# Side-chain swaps in a minibinder against a response regulator

The starting design was an 85-residue minibinder that sat strand to strand with its target, a response regulator transcription factor from the Terrabacteria group. All structures and changes in binding here were computed, not measured.

Target: MSEDRQPLSAASSEKKGRPPPPIQVLIAESDSALGDLYREALEGNGWEVTVVADARSVLERFQQAPPTVLLLNTLPDSDPVTVVEQVRSMPGTQDVVIVVLYDSMDRVDVQRLAGLDVQAWLSKTRATREQLAETVRGLVAGGTRAGARDQT

Starting binder: SDEERVKQFLKENGVEIKKEGTHVITVSKDENGKFRVRLQDLETGKLHVFGPEKTIEAGLNFLDMALYVAKEKKFDPKFVFDLPN

Here is the predicted structure of the unmutated complex.
């Protein structure tokens, strides 16, 4: 009789019956009322949502632990391009889903923006909050489910 | 038509409209008549989304961004057009 049998613990039941960790969304938005509206739109998925008001706070949280998703609006202390470049320069950020909310594309060099590793560019004025939430859900599902496709 | 305009843009930029590929670029209108572009890996489901935008010209800018991403990542895209009148 082997004495090395363990009780129902890490080896055979690791994370069994334990819910997966929630998706972590970091919203970078300096207007607290608007940040709360974005939080409300995204929390309905059972995700953990945090709002920060400036680029320094974004970078500090990335240094601690990168989120699953960064939803990035214009911040008082840095423009979105600079924030994306700084975030992507950190180790362990290659899989973070970055969504940028923009006001206008007319003044922006397509090639420079396309070179940024951003997964969605959403119009602040034309995308509804429902469309934003649907887009974030699709980006997260696409990044977490390999080898399975919706053929419809 | 919007679809003819998109196809002409692709030809002017030397892009072959293929029936098969590793990825799909979808150019579509949403429920509000706004233009969207999607780029999706057919194997993994990984996705890039652009828009929505009010005009087809702004939609073509996003198509250009999707094509740049595809070129940089060496993707082999096919195309889907969902542009009802």
């Amino acid at each position: 009789m082997s004495e090395d049998r363990q009780p129902l613990s890490a080896a055979s039941s690791e994370k069994k019956g334990r819910p997966p960790p929630p998706i972590q969304v970091l919203i970078a938005e300096s207007d607290s009322a608007l940040g709360d509206l974005y939080r409300e739109a995204l929390e309905g998925n059972g995700w953990e949502v945090t709002v920060v008001a400036d680029a320094r706070s974004v970078l500090e949280r990335f240094q601690q632990a990168p989120p699953t998703v960064l939803l990035l609006n214009t911040l008082p202390d840095s423009d979105p391009v600079t924030v994306v470049e700084q975030v992507r320069s950190m180790p362990g950020t290659q899989d973070v889903v970055i969504v940028v909310l923009y006001d206008s594309m007319d003044r922006v060099d397509v090639q420079r923006l396309a070179g940024l590793d951003v997964q969605a560019w959403l119009s602040k004025t034309r995308a509804t909050r429902e469309q934003l939430a649907e887009t974030v859900r699709g980006l997260v599902a696409g990044g977490t489910r390999a080898g399975a496709r919706d053929q419809t | 038509s919007d679809e003819e305009r998109v196809k002409q843009f692709l030809k002017e930029n030397g892009v072959e409209i293929k029936k098969e590929g590793t990825h799909v670029i979808t150019v579509s209108k949403d429920e509000n008549g706004k233009f969207r572009v999607r780029l999706q890996d057919l194997e993994t489901g990984k996705l890039h989304v652009f828009g929505p935008e009010k005009t087809i010209e702004a939609g073509l800018n996003f198509l250009d961004m999707a094509l740049y991403v595809a070129k940089e990542k060496k993707f082999d895209p096919k195309f889907v057009f969902d542009l009802p009148n």

The binder's third strand and the following loop paired with the backbone of target Gln119, Trp121 and Ser123. Alongside, its second helix covered a largely hydrophobic patch that included target Val110, Ala114 and Trp121. Each variant was built on the best design so far, the incumbent, and compared with it.

## 1. Gly51Arg/Phe62Ile

The binder bearing Gly51Arg/Phe62Ile was predicted to fall far short of the starting design. Binder Gly51 had made backbone hydrogen bonds with target Trp121 and Ser123, while Phe62 rested against target Tyr102, Met105 and Trp121. No reliable pose emerged. Arginine may have crowded the backbone pairing, but neither swap was isolated.

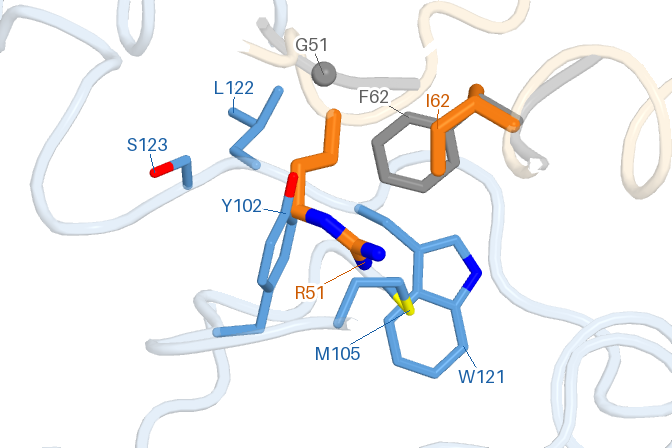
Gly51Arg/Phe62Ile overlaid on the earlier pose, with old side chains gray, new ones orange, and target Tyr102, Met105, Trp121 and Ser123 blue. Only one of the repeated predictions is pictured each time, with dashes for its possible hydrogen bonds; the text counts only contacts that most of the models share.

## 2. Phe62Asn

For Phe62Asn, predicted binding was down. The binder's ring had nestled against target Tyr102, Met105 and Trp121, and with asparagine the docking became uncertain. A small polar amide was probably a poor partner for that greasy surface.

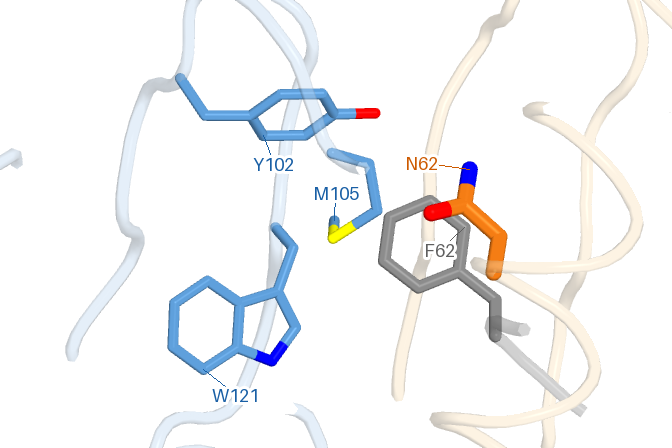
Phe62Asn beside target Tyr102, Met105 and Trp121.

## 3. Glu31Tyr

Glu31Tyr gave a predicted hit comparable to the incumbent and was not kept. Binder Glu31 had only grazed target Gln131 from a loop, and tyrosine found no steady partner. Binder Phe62 and Met65 lost their packing with target Trp121 and Ala114, respectively, at no evident cost.

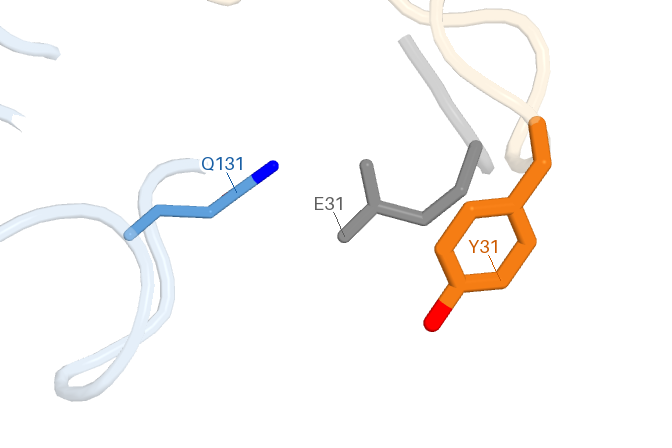
Glu31Tyr shown with target Gln131.

## 4. Val49Ser

The Val49Ser binder underperformed the incumbent in the predictions. On the binder's third strand, Val49 had paired with the backbone of target Gln119 and Trp121 and leaned on target Thr135. The variant could not be placed reliably, perhaps because serine offers less hydrophobic surface and favors strands less.

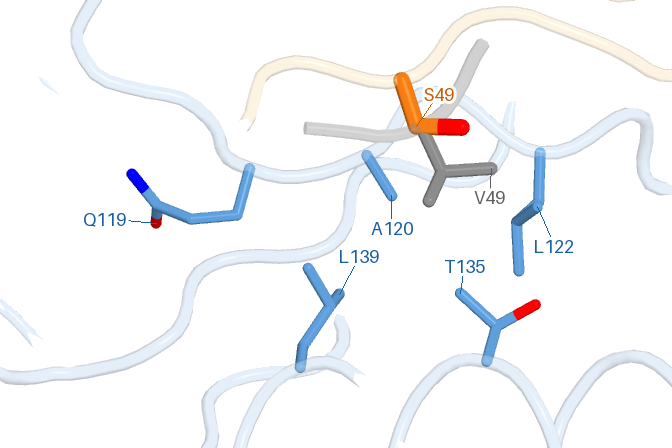
Val49Ser among target Gln119, Ala120, Leu122 and Thr135.

## 5. Glu53Arg

The call for Glu53Arg was a steep drop in predicted binding. The binder's loop glutamate had packed against and hydrogen-bonded to target Tyr102, and formed a salt bridge with target Arg126. Arginine left no convincing pose, plausibly because it turned that attraction into repulsion.

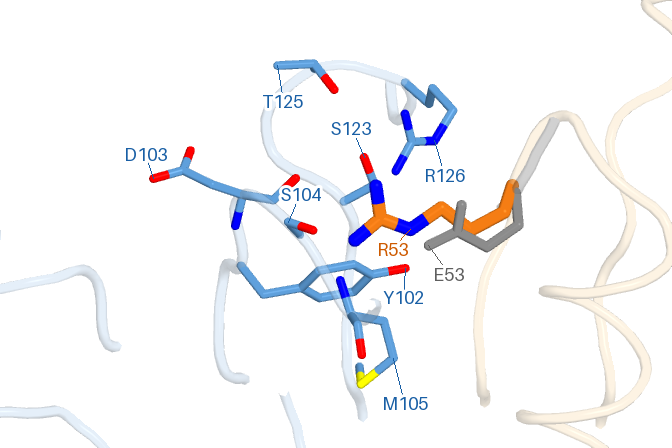
Glu53Arg overlaid on the earlier pose near target Tyr102, Asp103 and Arg126.

## 6. Met65Gln

Met65Gln made a weaker predicted hit than the incumbent. From the binder's second helix, Met65 had reached target Val110, Leu113, Ala114 and Trp121, whereas the variant had no dependable placement. Glutamine is similar in length, but burying its amide was probably costly.

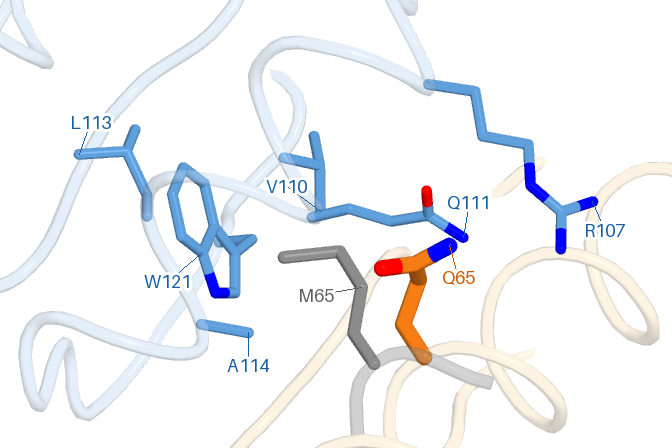
Met65Gln facing target Val110, Leu113, Ala114 and Trp121.

## 7. Glu43Arg/Pro52Trp

With Glu43Arg/Pro52Trp, the binder was predicted to trail the incumbent badly. In the binder's loops, Glu43 had merely brushed target Ala148, while Pro52 lay against target Arg126 and Ala127. The new complex was poorly defined. Trading a compact, rigid proline for tryptophan may have disturbed the loop, though either swap could have contributed.

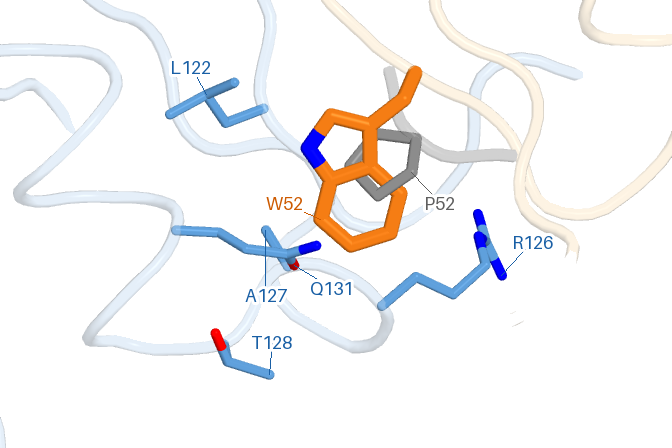
Pro52Trp overlaid on the earlier pose near target Arg126, Ala127 and Thr128.

## 8. Tyr68Ile

For Tyr68Ile, predicted binding was sharply up, and this variant became the incumbent. On the binder's second helix, tyrosine had contacted target Gln111 and Ala114. Isoleucine kept those partners and added target Val110, suggesting that a compact aliphatic group fitted this helix face better than a long phenol.

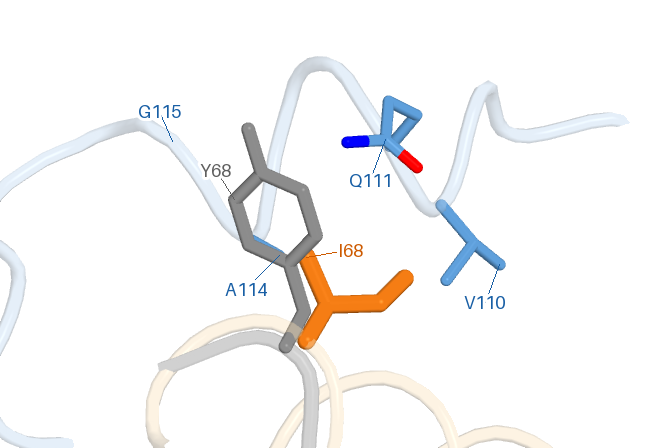
Tyr68Ile against target Val110, Gln111 and Ala114.

## 9. Glu53Leu/Met65Phe

Glu53Leu/Met65Phe was a far weaker predicted hit than the new incumbent. Binder Glu53 had engaged target Tyr102 and Arg126, and Met65 the patch around target Trp121. No trustworthy pose remained. Leucine cannot form a salt bridge, and phenylalanine is bulkier and stiffer than methionine, so either might have hurt.

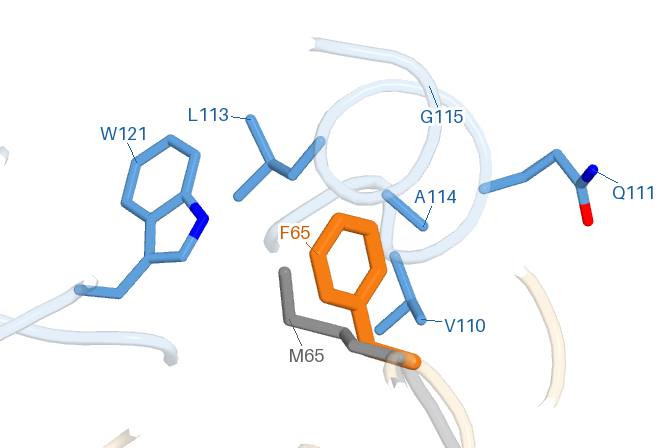
Met65Phe overlaid on the earlier pose near target Val110, Leu113, Ala114 and Trp121.

## 10. Thr44Val/Glu53Trp

The binder carrying Thr44Val/Glu53Trp greatly underperformed the incumbent in the modelling. Its loop residue Thr44 had touched target Ala146, while Glu53 held target Tyr102 and Arg126. Docking was again uncertain. Losing the carboxylate was a plausible cause, although the threonine swap was not tested separately.

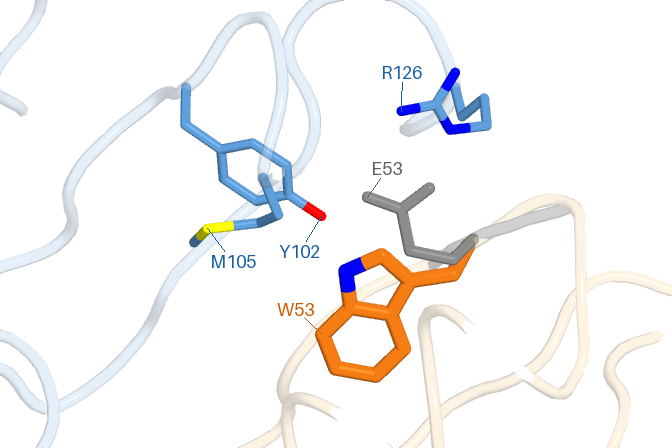
Glu53Trp overlaid on the earlier pose near target Tyr102, Met105 and Arg126.

## 11. Val49Glu

Val49Glu sent predicted binding far down. Glutamate preserved the backbone pairing with target Gln119 and Trp121 but gave up valine's packing against target Thr135. Binder Asp30 also lost its hydrogen bond to target Gln131, and binder Leu47 its contact with target Leu139. A charge here apparently unsettled the neighboring interface.

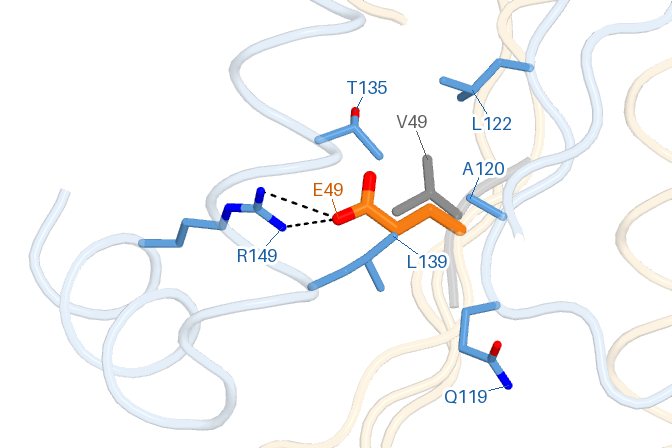
Val49Glu among target Gln119, Leu122, Thr135 and Leu139.

## 12. Glu31Gln/Gly51Tyr

Glu31Gln/Gly51Tyr came out as a much weaker predicted hit than the incumbent. Binder Glu31 had scarcely reached target Gln131, whereas Gly51 paired with target Trp121 and Ser123. The variant found no clear pose. Since position 31 had tolerated tyrosine, suspicion fell on replacing glycine, without proof.

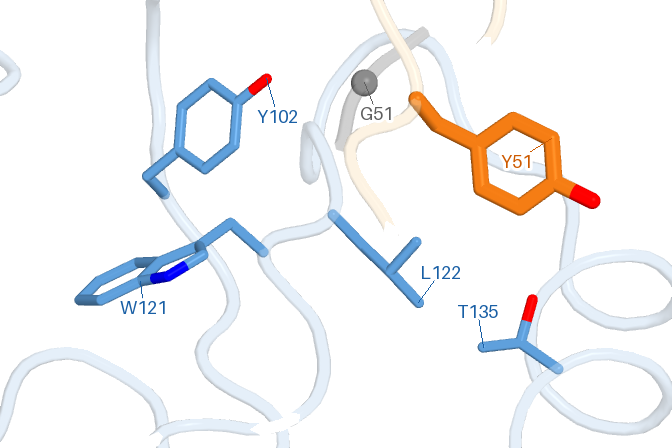
Gly51Tyr near target Tyr102, Trp121, Leu122 and Thr135.

## 13. Thr26Ile/Val69Asn

The Thr26Ile/Val69Asn binder was computed to do worse than the incumbent. Position 26, on the binder's first strand, made no lasting target contact before or after. On its second helix, Val69 had packed against target Ala114, which asparagine hardly touched. That thinner hydrophobic contact may explain the drop, though an effect of Ile26 on the fold remained possible.

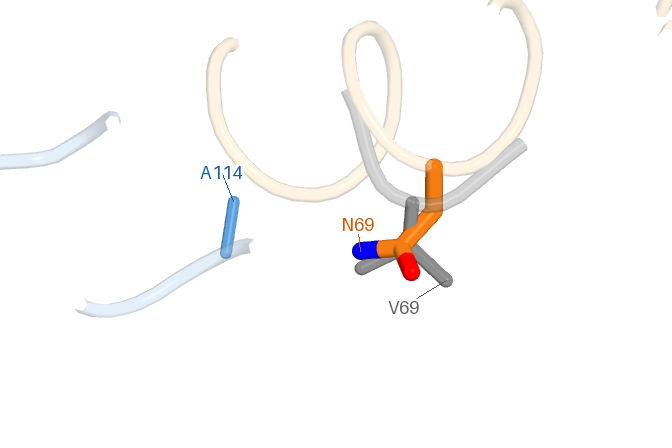
Val69Asn beside target Ala114.

## 14. Thr44Phe/Val49Phe

The call for Thr44Phe/Val49Phe was a large fall in predicted binding. Binder position 44 exchanged packing against target Ala146 for a glancing touch on target Gly142. Binder Phe49 retained valine's contacts and added target Ala120 and Leu122. The contacts did not readily explain so large a loss, although the ring may have been too bulky.

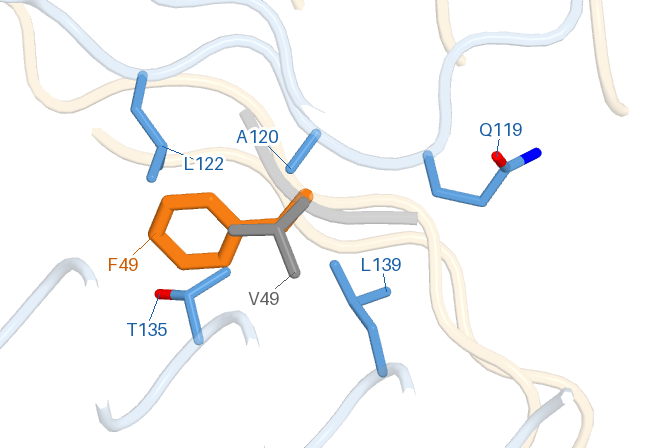
Val49Phe among target Gln119, Ala120, Leu122 and Thr135.

## 15. Asp30Asn

Asp30Asn yielded a far weaker predicted hit than the incumbent. Asp30, on the binder's first strand, had hydrogen-bonded to target Gln131, and asparagine only skimmed it. The side chains are nearly the same size, so the charged carboxylate, a better hydrogen-bond acceptor, probably mattered.

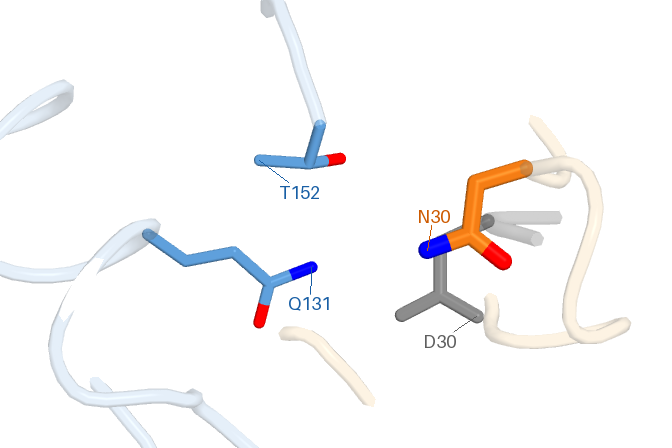
Asp30Asn with target Gln131 and Thr152.

## 16. Leu47Thr/Asn61Tyr

The binder bearing Leu47Thr/Asn61Tyr lagged the incumbent in predicted binding. On its third strand, threonine still met target Leu139, as leucine had. On its second helix, Asn61 had just grazed target Val110, whereas tyrosine packed against target Met105 and Val110 and hydrogen-bonded to the backbone of target Val108. The added contacts left the decline unexplained, though threonine's smaller hydrophobic surface may have outweighed them.

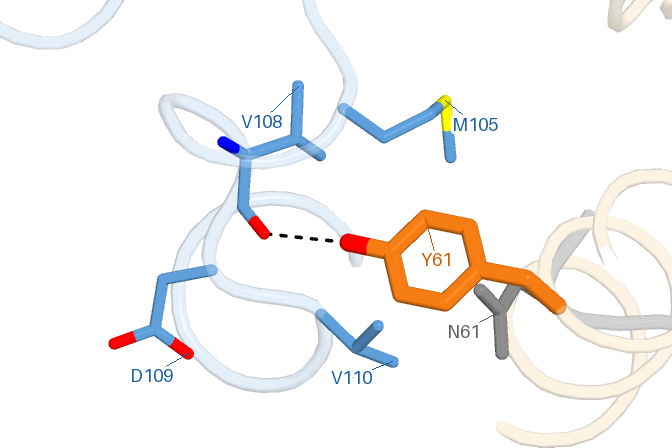
Asn61Tyr near target Met105, Val108 and Val110.

## 17. Arg36Ile/Phe62Ile

For Arg36Ile/Phe62Ile, predicted binding was far up, and both swaps joined Tyr68Ile in the incumbent. On the binder's second strand, Arg36 had brushed target Gln131 and Glu134, and isoleucine brushed only the former. Binder position 62 went from packing against target Tyr102, Met105 and Trp121 to lightly touching Tyr102.

Elsewhere, binder Lys34 gained a hydrogen bond to the backbone of target Arg126, and binder Lys46 gained a salt bridge with target Asp117 and packing against target Gln119. Binder Glu53, Met65 and Ile68 lost packing with target Tyr102, Leu113 and Ala114, respectively. The binder seemed to have resettled, but neither swap could be credited alone. Ile62 was evidently acceptable here, which pointed toward Gly51Arg as the trouble in the first variant.

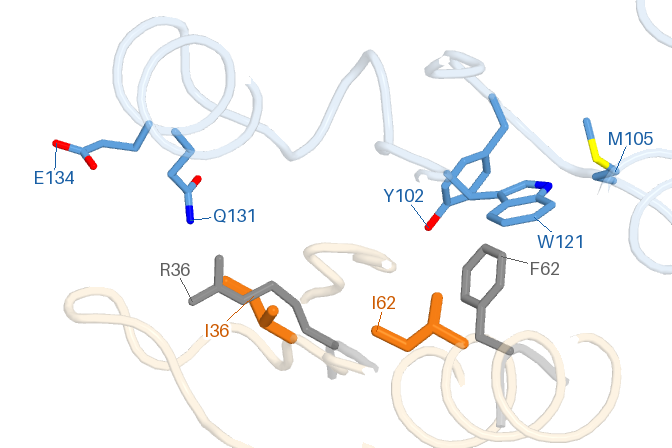
Arg36Ile/Phe62Ile with target Tyr102, Met105, Trp121, Gln131 and Glu134.

## 18. Glu53Lys

Glu53Lys produced a weaker predicted hit than the updated incumbent. The binder traded its hydrogen bond to target Tyr102 and salt bridge with target Arg126 for a hydrogen bond to the backbone of target Asp103. Binder Lys54 also now sat close to the like-charged Arg126. As with Glu53Arg, positive charge appeared to suit this loop position poorly.

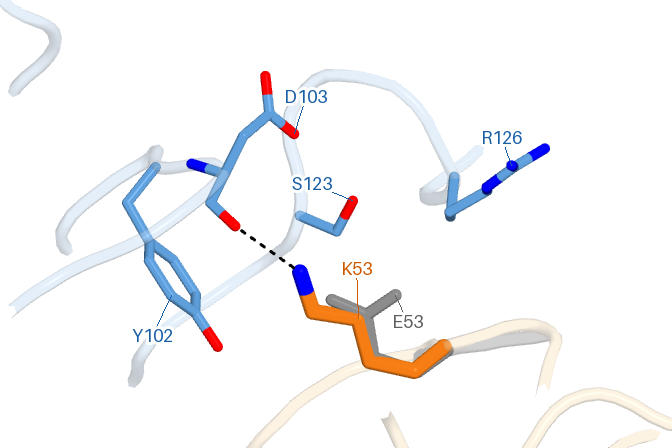
Glu53Lys near target Tyr102, Asp103 and Arg126.

## 19. Leu47Pro/Phe50Tyr

The Leu47Pro/Phe50Tyr binder was predicted to perform far below the incumbent. On its third strand, proline kept contact with target Leu139 and added target Gly142, but lost leucine's backbone hydrogen bond to target Gln119. Tyr50 lay against target Trp121 as phenylalanine had. Binder Glu53 gained packing against target Arg126, while binder Met65 and Glu72 let go of target Tyr102 and Gln111, respectively. Proline lacks a backbone NH and likely disrupted the strand, although tyrosine's share was unknown.

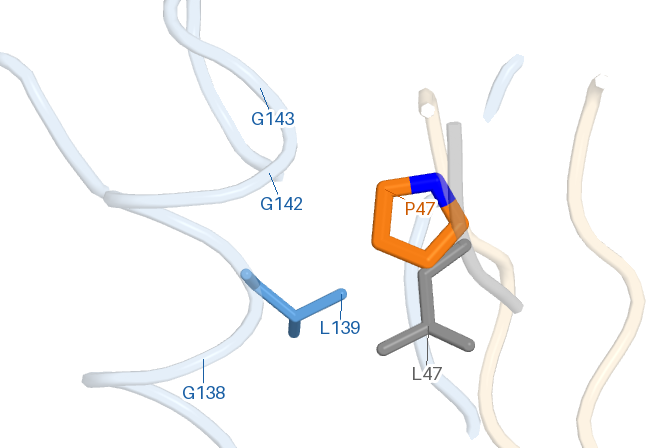
Leu47Pro beside target Gly138, Leu139 and Gly142.

## What this target wants from a binder

The best design overall carried Arg36Ile/Phe62Ile/Tyr68Ile. It was predicted to bind far better than the start, with a confidently modelled interface.

Final binder: SDEERVKQFLKENGVEIKKEGTHVITVSKDENGKFIVRLQDLETGKLHVFGPEKTIEAGLNILDMALIVAKEKKFDPKFVFDLPN

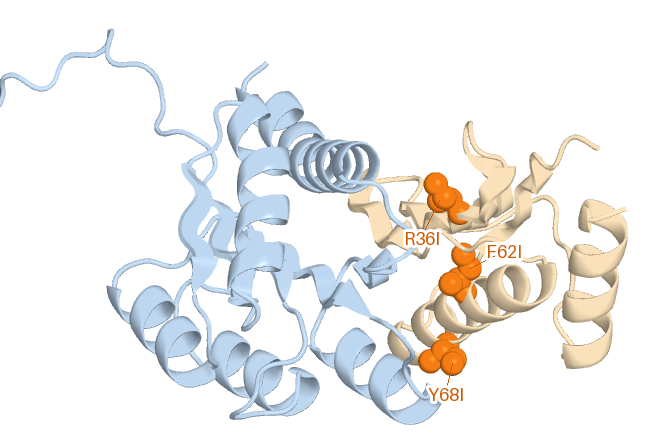
The final complex, with the target pale blue, the binder pale orange and side chains that differ from the start as orange spheres.

The predictions favored a binder strand paired along target Gln119 to Ser123, with leucine at binder position 47, a compact hydrophobic valine at 49, and glycine and proline at 51 and 52. Of these, only the valine was tested alone. They also favored acidic side chains at binder 30, facing target Gln131, and at 53, facing target Tyr102 and Arg126.

On the binder's second helix, the preference was for nonpolar side chains against the patch around target Val110, Ala114 and Trp121: methionine at 65, isoleucine at 68 and probably valine at 69. Isoleucines at binder 36 and 62 were favored as a pair.

The predictions argued against polar or charged residues at binder 49, positive charge at 53, and amides at 30, 62 or 65. Paired swaps also cast doubt on proline at 47 and on bulky side chains at 49, 51 and 52. Extra contacts alone were no guarantee of better predicted binding.